The target, a chemotaxis protein from Rhodococcus: MTLTSSLDQASSTIHDAGLRIQSLQSTLDGTKRDLAQTQEELARLALVLDTYAAATEAGQPAEGNQLRLISGALAAAAQSLTKSSDALRDDVIAGI

The starting design, an 83-residue minibinder: KKKKKAKKEAEPPEKLIRELQRVIAILRIAARRLERSSSSPQAQTIVAFIDGIIDRLMSTAEKLKEPEEFLEDLASFEELVEN

Predicted structure:
Amino acid sequence: MTLTSSLDQASSTIHDAGLRIQSLQSTLDGTKRDLAQTQEELARLALVLDTYAAATEAGQPAEGNQLRLISGALAAAAQSLTKSSDALRDDVIAGI
Amino acid sequence: KKKKKAKKEAEPPEKLIRELQRVIAILRIAARRLERSSSSPQAQTIVAFIDGIIDRLMSTAEKLKEPEEFLEDLASFEELVEN
Repeated sequence: MTLTSSLDQASSTIHDAGLRIQSLQSTLDGTKRDLAQTQEELARLALVLDTYAAATEAGQPAEGNQLRLISGALAAAAQSLTKSSDALRDDVIAGI
Repeated sequence: KKKKKAKKEAEPPEKLIRELQRVIAILRIAARRLERSSSSPQAQTIVAFIDGIIDRLMSTAEKLKEPEEFLEDLASFEELVEN
């Protein structure tokens, strides 16, 4: 009588855990896409700033140098996001 | 003795959240320096772009805290996150 009820409860608990794992994986996948898009934007911004820095260096060498350092920081940030996005892929561990 | 999951613990949401916060800090410093180094309209546009990216990364970091909380609740994950 209650044996069947205990098995049903265990089965429901397992299914609930599976649904929570799937939800977690969906959230991580969305985050990965957001980070990749942000990385692309940062890389593009770094190129724009580098171009501006080159134009500025012609008349204002110290200011141009500062802009180049900032561009380098943006590029480094973009690379860090790529590394973080790759690490997120591995942590999914097949939805486990 | 090596950590129970040295590689995996380093890669779960906690490490990613720290990496994002580090990037955000770098971007804030970069935006401030750019603003001080130039007052041109082009520089102001780039500062606005950086601020928008910072907002987006902060939102991403907040979303990641929910998965980290879920992982820590799973009893079978302790060897993945911490003792």

The site is a long, mostly helical surface. The target presents a hydrophobic strip that includes Leu24, Leu35, Leu42, Leu45, Leu49, Ile70, Leu74 and Leu81, along with polar groups on Thr38, Glu41 and Tyr52. The binder meets it with two helices and their neighbouring loops. Every structure and outcome here is computed, and none has been measured.

Problem 1. How does the starting design respond to I50L/R56E, both in its second helix?

Solution. The pair is predicted to impair binding. The binder's Ile50 rests against target Leu45 and Leu74, while its Arg56 forms a salt bridge with target Glu41. The mutant cannot be placed reliably on the target. Glutamate may repel Glu41, but its effect cannot be separated from that of the differently branched leucine.

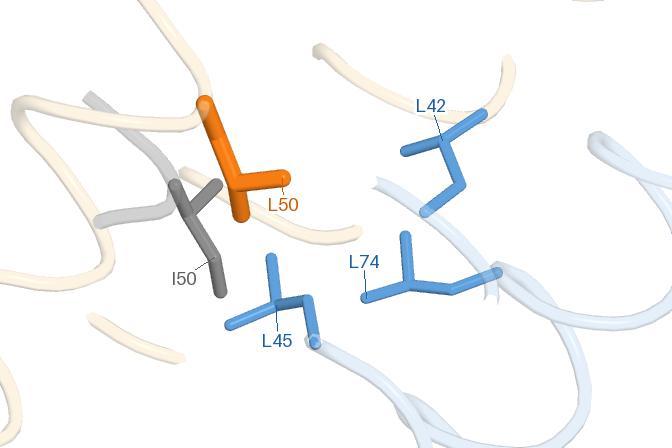
I50L with target Leu42, Leu45 and Leu74, showing the old side chain in gray, the new one in orange and the target's residues in blue. The close-ups each come from a single predicted structure, whose polar contacts are dashed; the text goes by what most predictions agree on, which may be fewer bonds.

Problem 2. What follows from L16F/R56E, which reaches into the loop before the binder's first helix?

Solution. It ranks worse than the start. Binder Leu16 originally lies against target Leu35, Ser84 and Leu88, and no dependable arrangement emerges for the mutant. A phenyl ring could crowd that spot, although the charge reversal opposite target Glu41 might account for the loss alone.

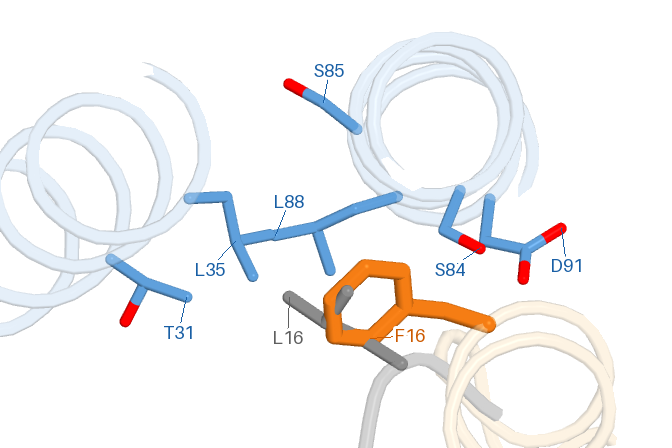
L16F among target Thr31, Leu35, Ser84, Ser85, Leu88 and Asp91.

Problem 3. Where does I26K/R56L, with a mutation in each helix, rank?

Solution. It scores below the start. Binder Ile26 only grazes target Ala73, and the mutant's placement is uncertain. Lysine brings a charge toward a nonpolar surface, while leucine cannot keep the salt bridge to target Glu41. Either could contribute.

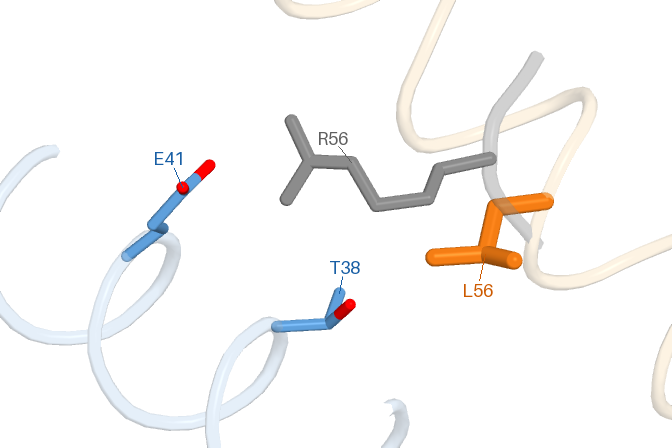
R56L laid onto the earlier design's pose, with target Thr38 and Glu41.

Problem 4. What happens with tryptophans in the second helix, as in I50W/F70W?

Solution. The result is a predicted loss. Binder Ile50 meets target Leu45 and Leu74, and binder Phe70 covers target Arg20, Ile21 and Leu24. The new contacts cannot be read with confidence. An indole is larger than either original side chain, so crowding at one or both sites is plausible.

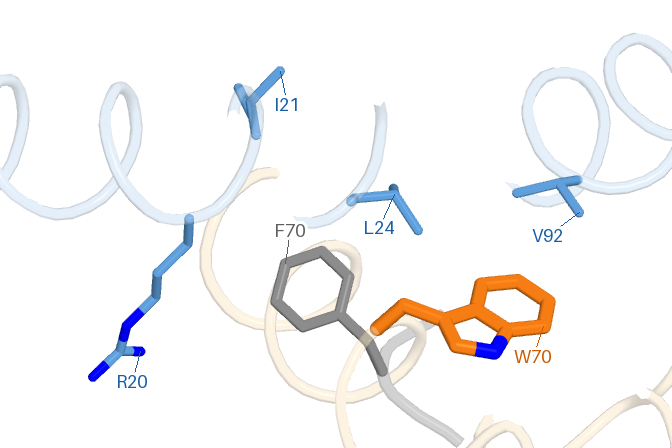
F70W beside target Arg20, Ile21, Leu24 and Val92.

Problem 5. How does the single mutation R56W fare?

Solution. It is predicted to destabilize the complex. The binder gives up its salt bridge to target Glu41 and no longer settles into a clear position. This trial isolates the binder's Arg56, and suggests that a broad hydrophobic ring cannot stand in for its positive charge.

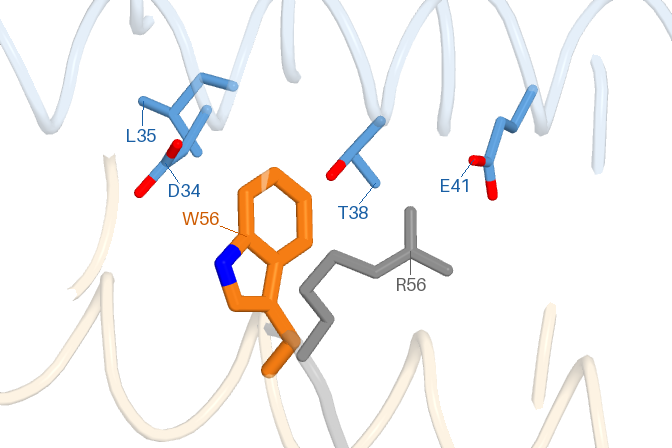
R56W superimposed on the earlier design's pose, with target Asp34, Leu35, Thr38 and Glu41.

Problem 6. And R56Y, which places a ring with a hydroxyl at the same position?

Solution. This also ranks worse than the start, with no trustworthy bound arrangement. Tyrosine can donate a hydrogen bond, but it has neither the charge nor the flexibility that probably suit arginine to target Glu41.

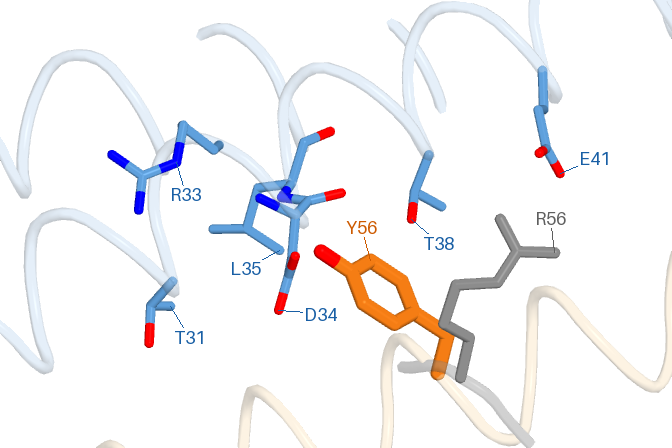
R56Y laid onto the earlier design's pose, with target Thr31, Arg33, Asp34, Leu35, Thr38 and Glu41.

Problem 7. What is the effect of I53V/R56E, about a turn apart on the second helix?

Solution. Binding is predicted to suffer. Binder Ile53 leans on target Leu42, and valine offers one carbon fewer for that contact. The mutant's position is unresolved, however, and because the arginine is replaced too, the cost of valine itself remains unknown.

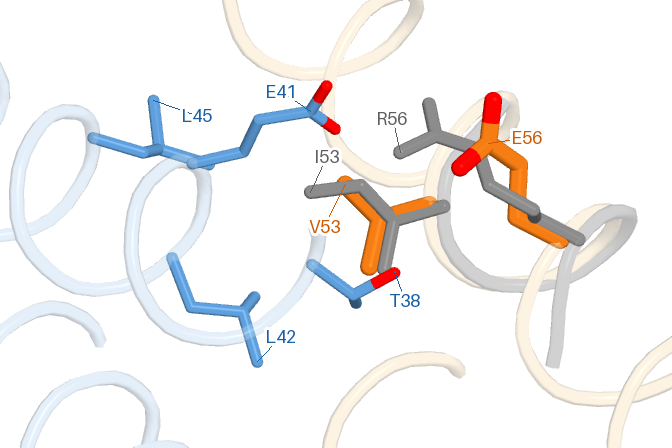
I53V/R56E facing target Thr38, Glu41, Leu42 and Leu45.

Problem 8. Taken alone, what does I50Y do?

Solution. It scores below the start, which remains the best design so far. Isoleucine's contacts with target Leu45 and Leu74 give way to an ill-defined complex. Tyrosine may be too bulky or too polar here. A need for isoleucine's particular shape would also fit the leucine and tryptophan trials, though both carry another mutation.

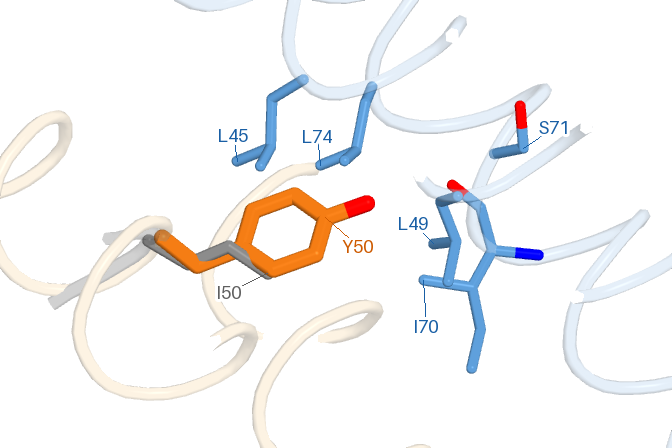
I50Y set onto the earlier design's pose, with target Leu45, Leu49, Ile70, Ser71 and Leu74.

Problem 9. What comes of S40M, in the loop between the binder's helices?

Solution. It brings a large predicted gain and becomes the best design so far. Binder Ser40 makes a hydrogen bond to target Tyr52, whereas methionine nestles against both that tyrosine and target Leu49. Elsewhere, binder Val23 gains contact with target Leu81, and binder Ser38 loses its own hydrogen bond to the tyrosine. Covering this hydrophobic patch with a long, flexible side chain seems worth more than the hydrogen bonds, perhaps because water can readily replace them.

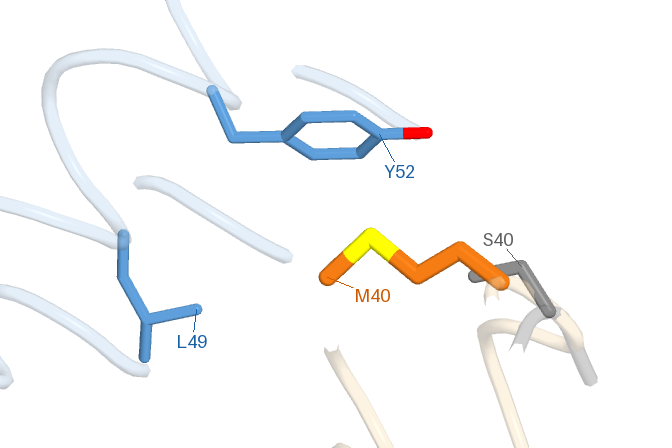
S40M next to target Leu49 and Tyr52.

Problem 10. With S40M carried forward, how does L34E/R56Q, one mutation per helix, compare?

Solution. It ranks far worse. In the best design so far, binder Leu34 sits against target Leu49 and Ile70, and binder Arg56 hydrogen-bonds to target Thr38 as well as pairing with Glu41. The mutant has no reliable placement. Burying a carboxylate among hydrocarbons and removing a salt bridge could both be costly.

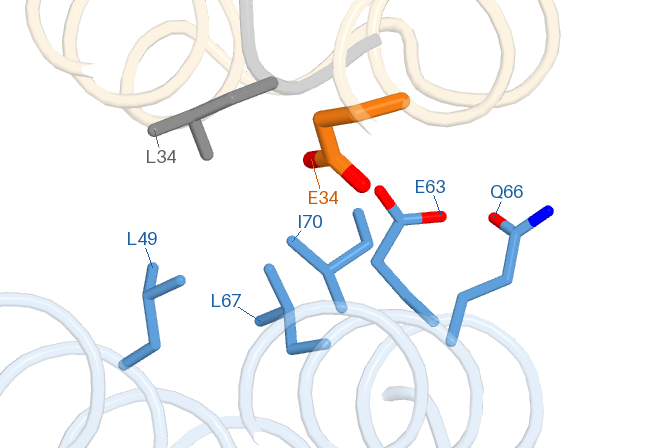
L34E with target Leu49, Glu63, Gln66, Leu67 and Ile70.

Problem 11. What does S37T do at the end of the first helix?

Solution. The ranking hardly moves, and the mutation is not kept. Serine brushes target Glu63, and threonine brushes both Glu63 and Gln66. The extra methyl group probably stays too near the rim of the interface to matter.

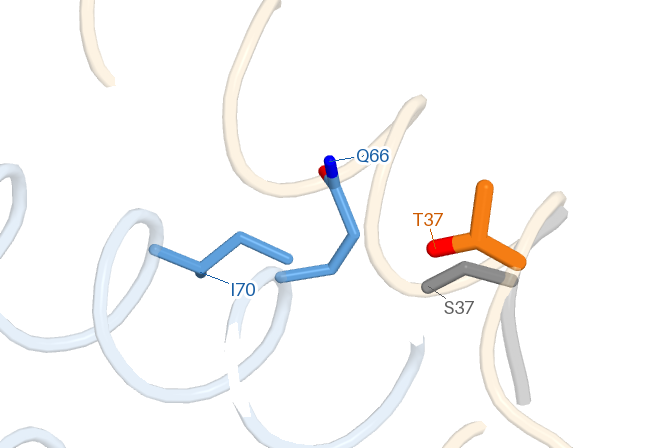
S37T near target Gln66 and Ile70.

Problem 12. How does the binder take L16T in its leading loop?

Solution. Predicted binding is about the same, so leucine stays. Its packing against target Ser84 and Leu88 dwindles to a light touch with the smaller, more polar threonine. That contact apparently contributes little.

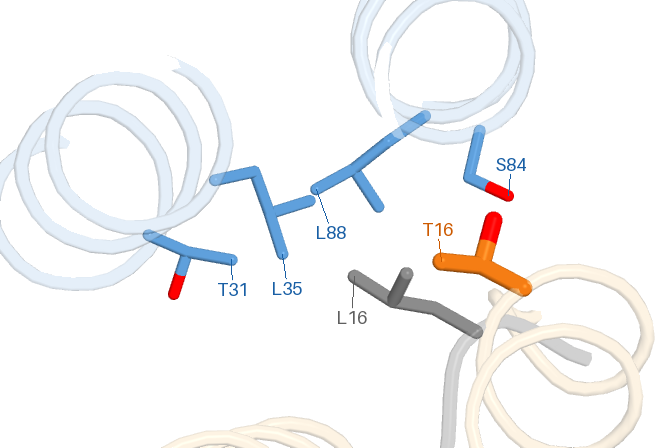
L16T among target Thr31, Leu35, Ser84 and Leu88.

Problem 13. What about E19P/F70Y, early in the first helix and late in the second?

Solution. The pair is predicted to improve binding, and joins S40M in the best design so far. Binder Pro19, like the glutamate before it, only skims target Ser80 and Ser84. Binder Tyr70 keeps phenylalanine's packing with target Leu24, but not with Arg20 or Ile21. Meanwhile, the binder's Leu20 and Pro67 gain contacts with target Leu35 and Leu28 respectively, and its Pro12 loses one with target Asp91. Proline can suit the start of a helix, and the binder may seat a little differently, but the contacts do not clearly explain the gain and neither mutation can be credited alone.

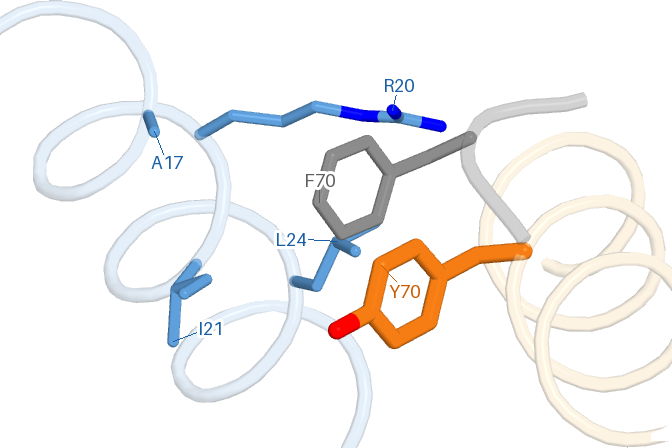
F70Y beside target Ala17, Arg20, Ile21 and Leu24.

Problem 14. On this background, what does R56Q do by itself?

Solution. It produces a large predicted loss. Arginine's hydrogen bond to target Thr38 and salt bridge to Glu41 are reduced to glancing contacts, and binder Ile53 also loses its packing against that threonine. Glutamine is polar but shorter and neutral. Together with the other replacements here, this suggests that the position needs arginine's charge, its reach or both.

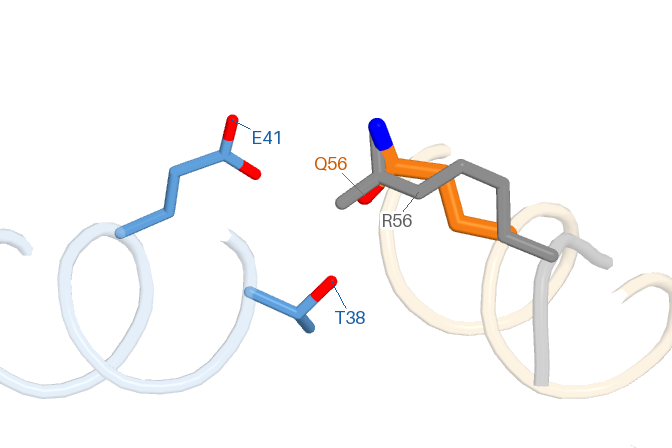
R56Q opposite target Thr38 and Glu41.

Problem 15. How does L27F, midway along the first helix, turn out?

Solution. It scores far below the best design so far. Binder Leu27 fits against target Leu42 and Ala77, while the phenylalanine variant yields no convincing complex. Both side chains are hydrophobic, so the likely difficulty is fitting a larger, rigid ring into the middle of the interface.

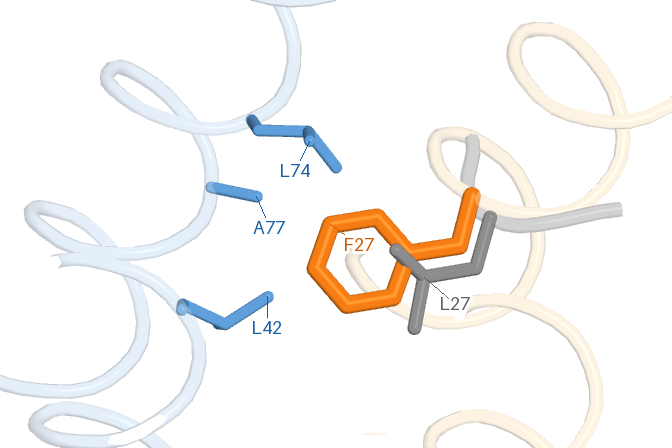
L27F with target Leu42, Leu74 and Ala77.

Problem 16. What results from A6Y, near the binder's amino terminus?

Solution. The design ranks about level, and the mutation is left behind. Neither alanine nor tyrosine keeps a consistent contact with the target. A hydrogen bond appears elsewhere, between binder Ser37 and target Glu63, without an evident benefit.

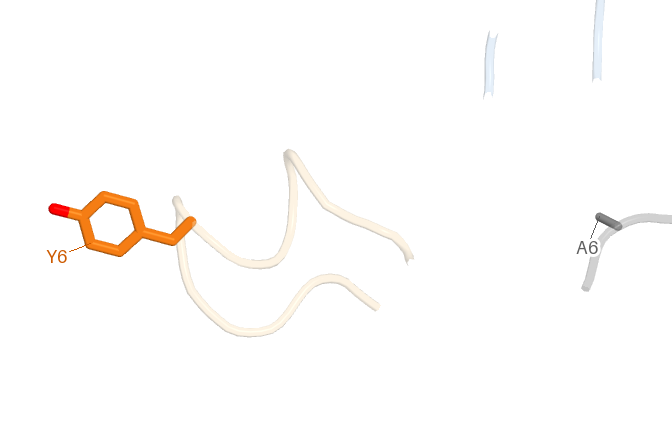
A6Y with the old binder laid onto the new pose and no target residue close enough to draw.

The best design overall comes from trial 13. It carries E19P/S40M/F70Y, ranks far better than the start and has a confidently predicted interface.

Its sequence: KKKKKAKKEAEPPEKLIRPLQRVIAILRIAARRLERSSSMPQAQTIVAFIDGIIDRLMSTAEKLKEPEEYLEDLASFEELVEN

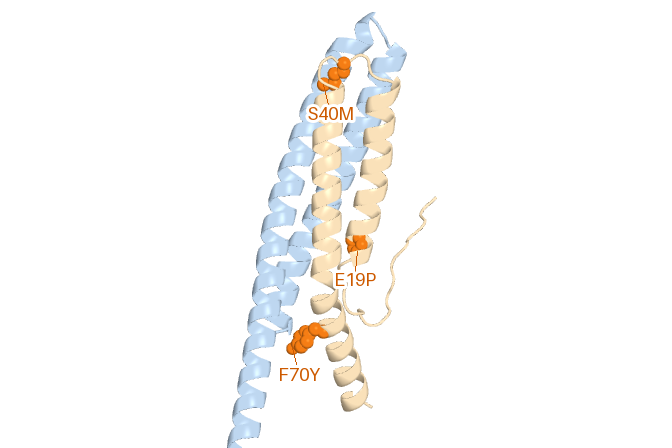
The whole final complex, with the target in pale blue, the binder in pale orange and the side chains of E19P/S40M/F70Y as orange spheres.

Against this target, the predictions favor a binder that lines the leucine-rich strip with closely fitting hydrophobic side chains. Its first helix supplies Leu20, Val23, Leu27 and Leu34, and its second supplies Ile46, Phe49, Ile50, Ile53, Leu57 and Leu64, though most of these are not tested individually. Beside that core, they favor arginine at binder position 56, reaching target Thr38 and Glu41, and a flexible nonpolar methionine at binder position 40, covering target Leu49 and Tyr52. The binder's Pro19 and Tyr70 are supported as a pair, while its positions 6, 16 and 37 tolerate the single mutations tried.

The changes to avoid in the binder, by these predictions, are replacing Arg56 with a neutral or acidic residue and putting aromatic rings in place of Leu27 or Ile50. Charges at its positions 26 and 34 are also suspect, but they appear only alongside the loss of Arg56, so that evidence is weaker.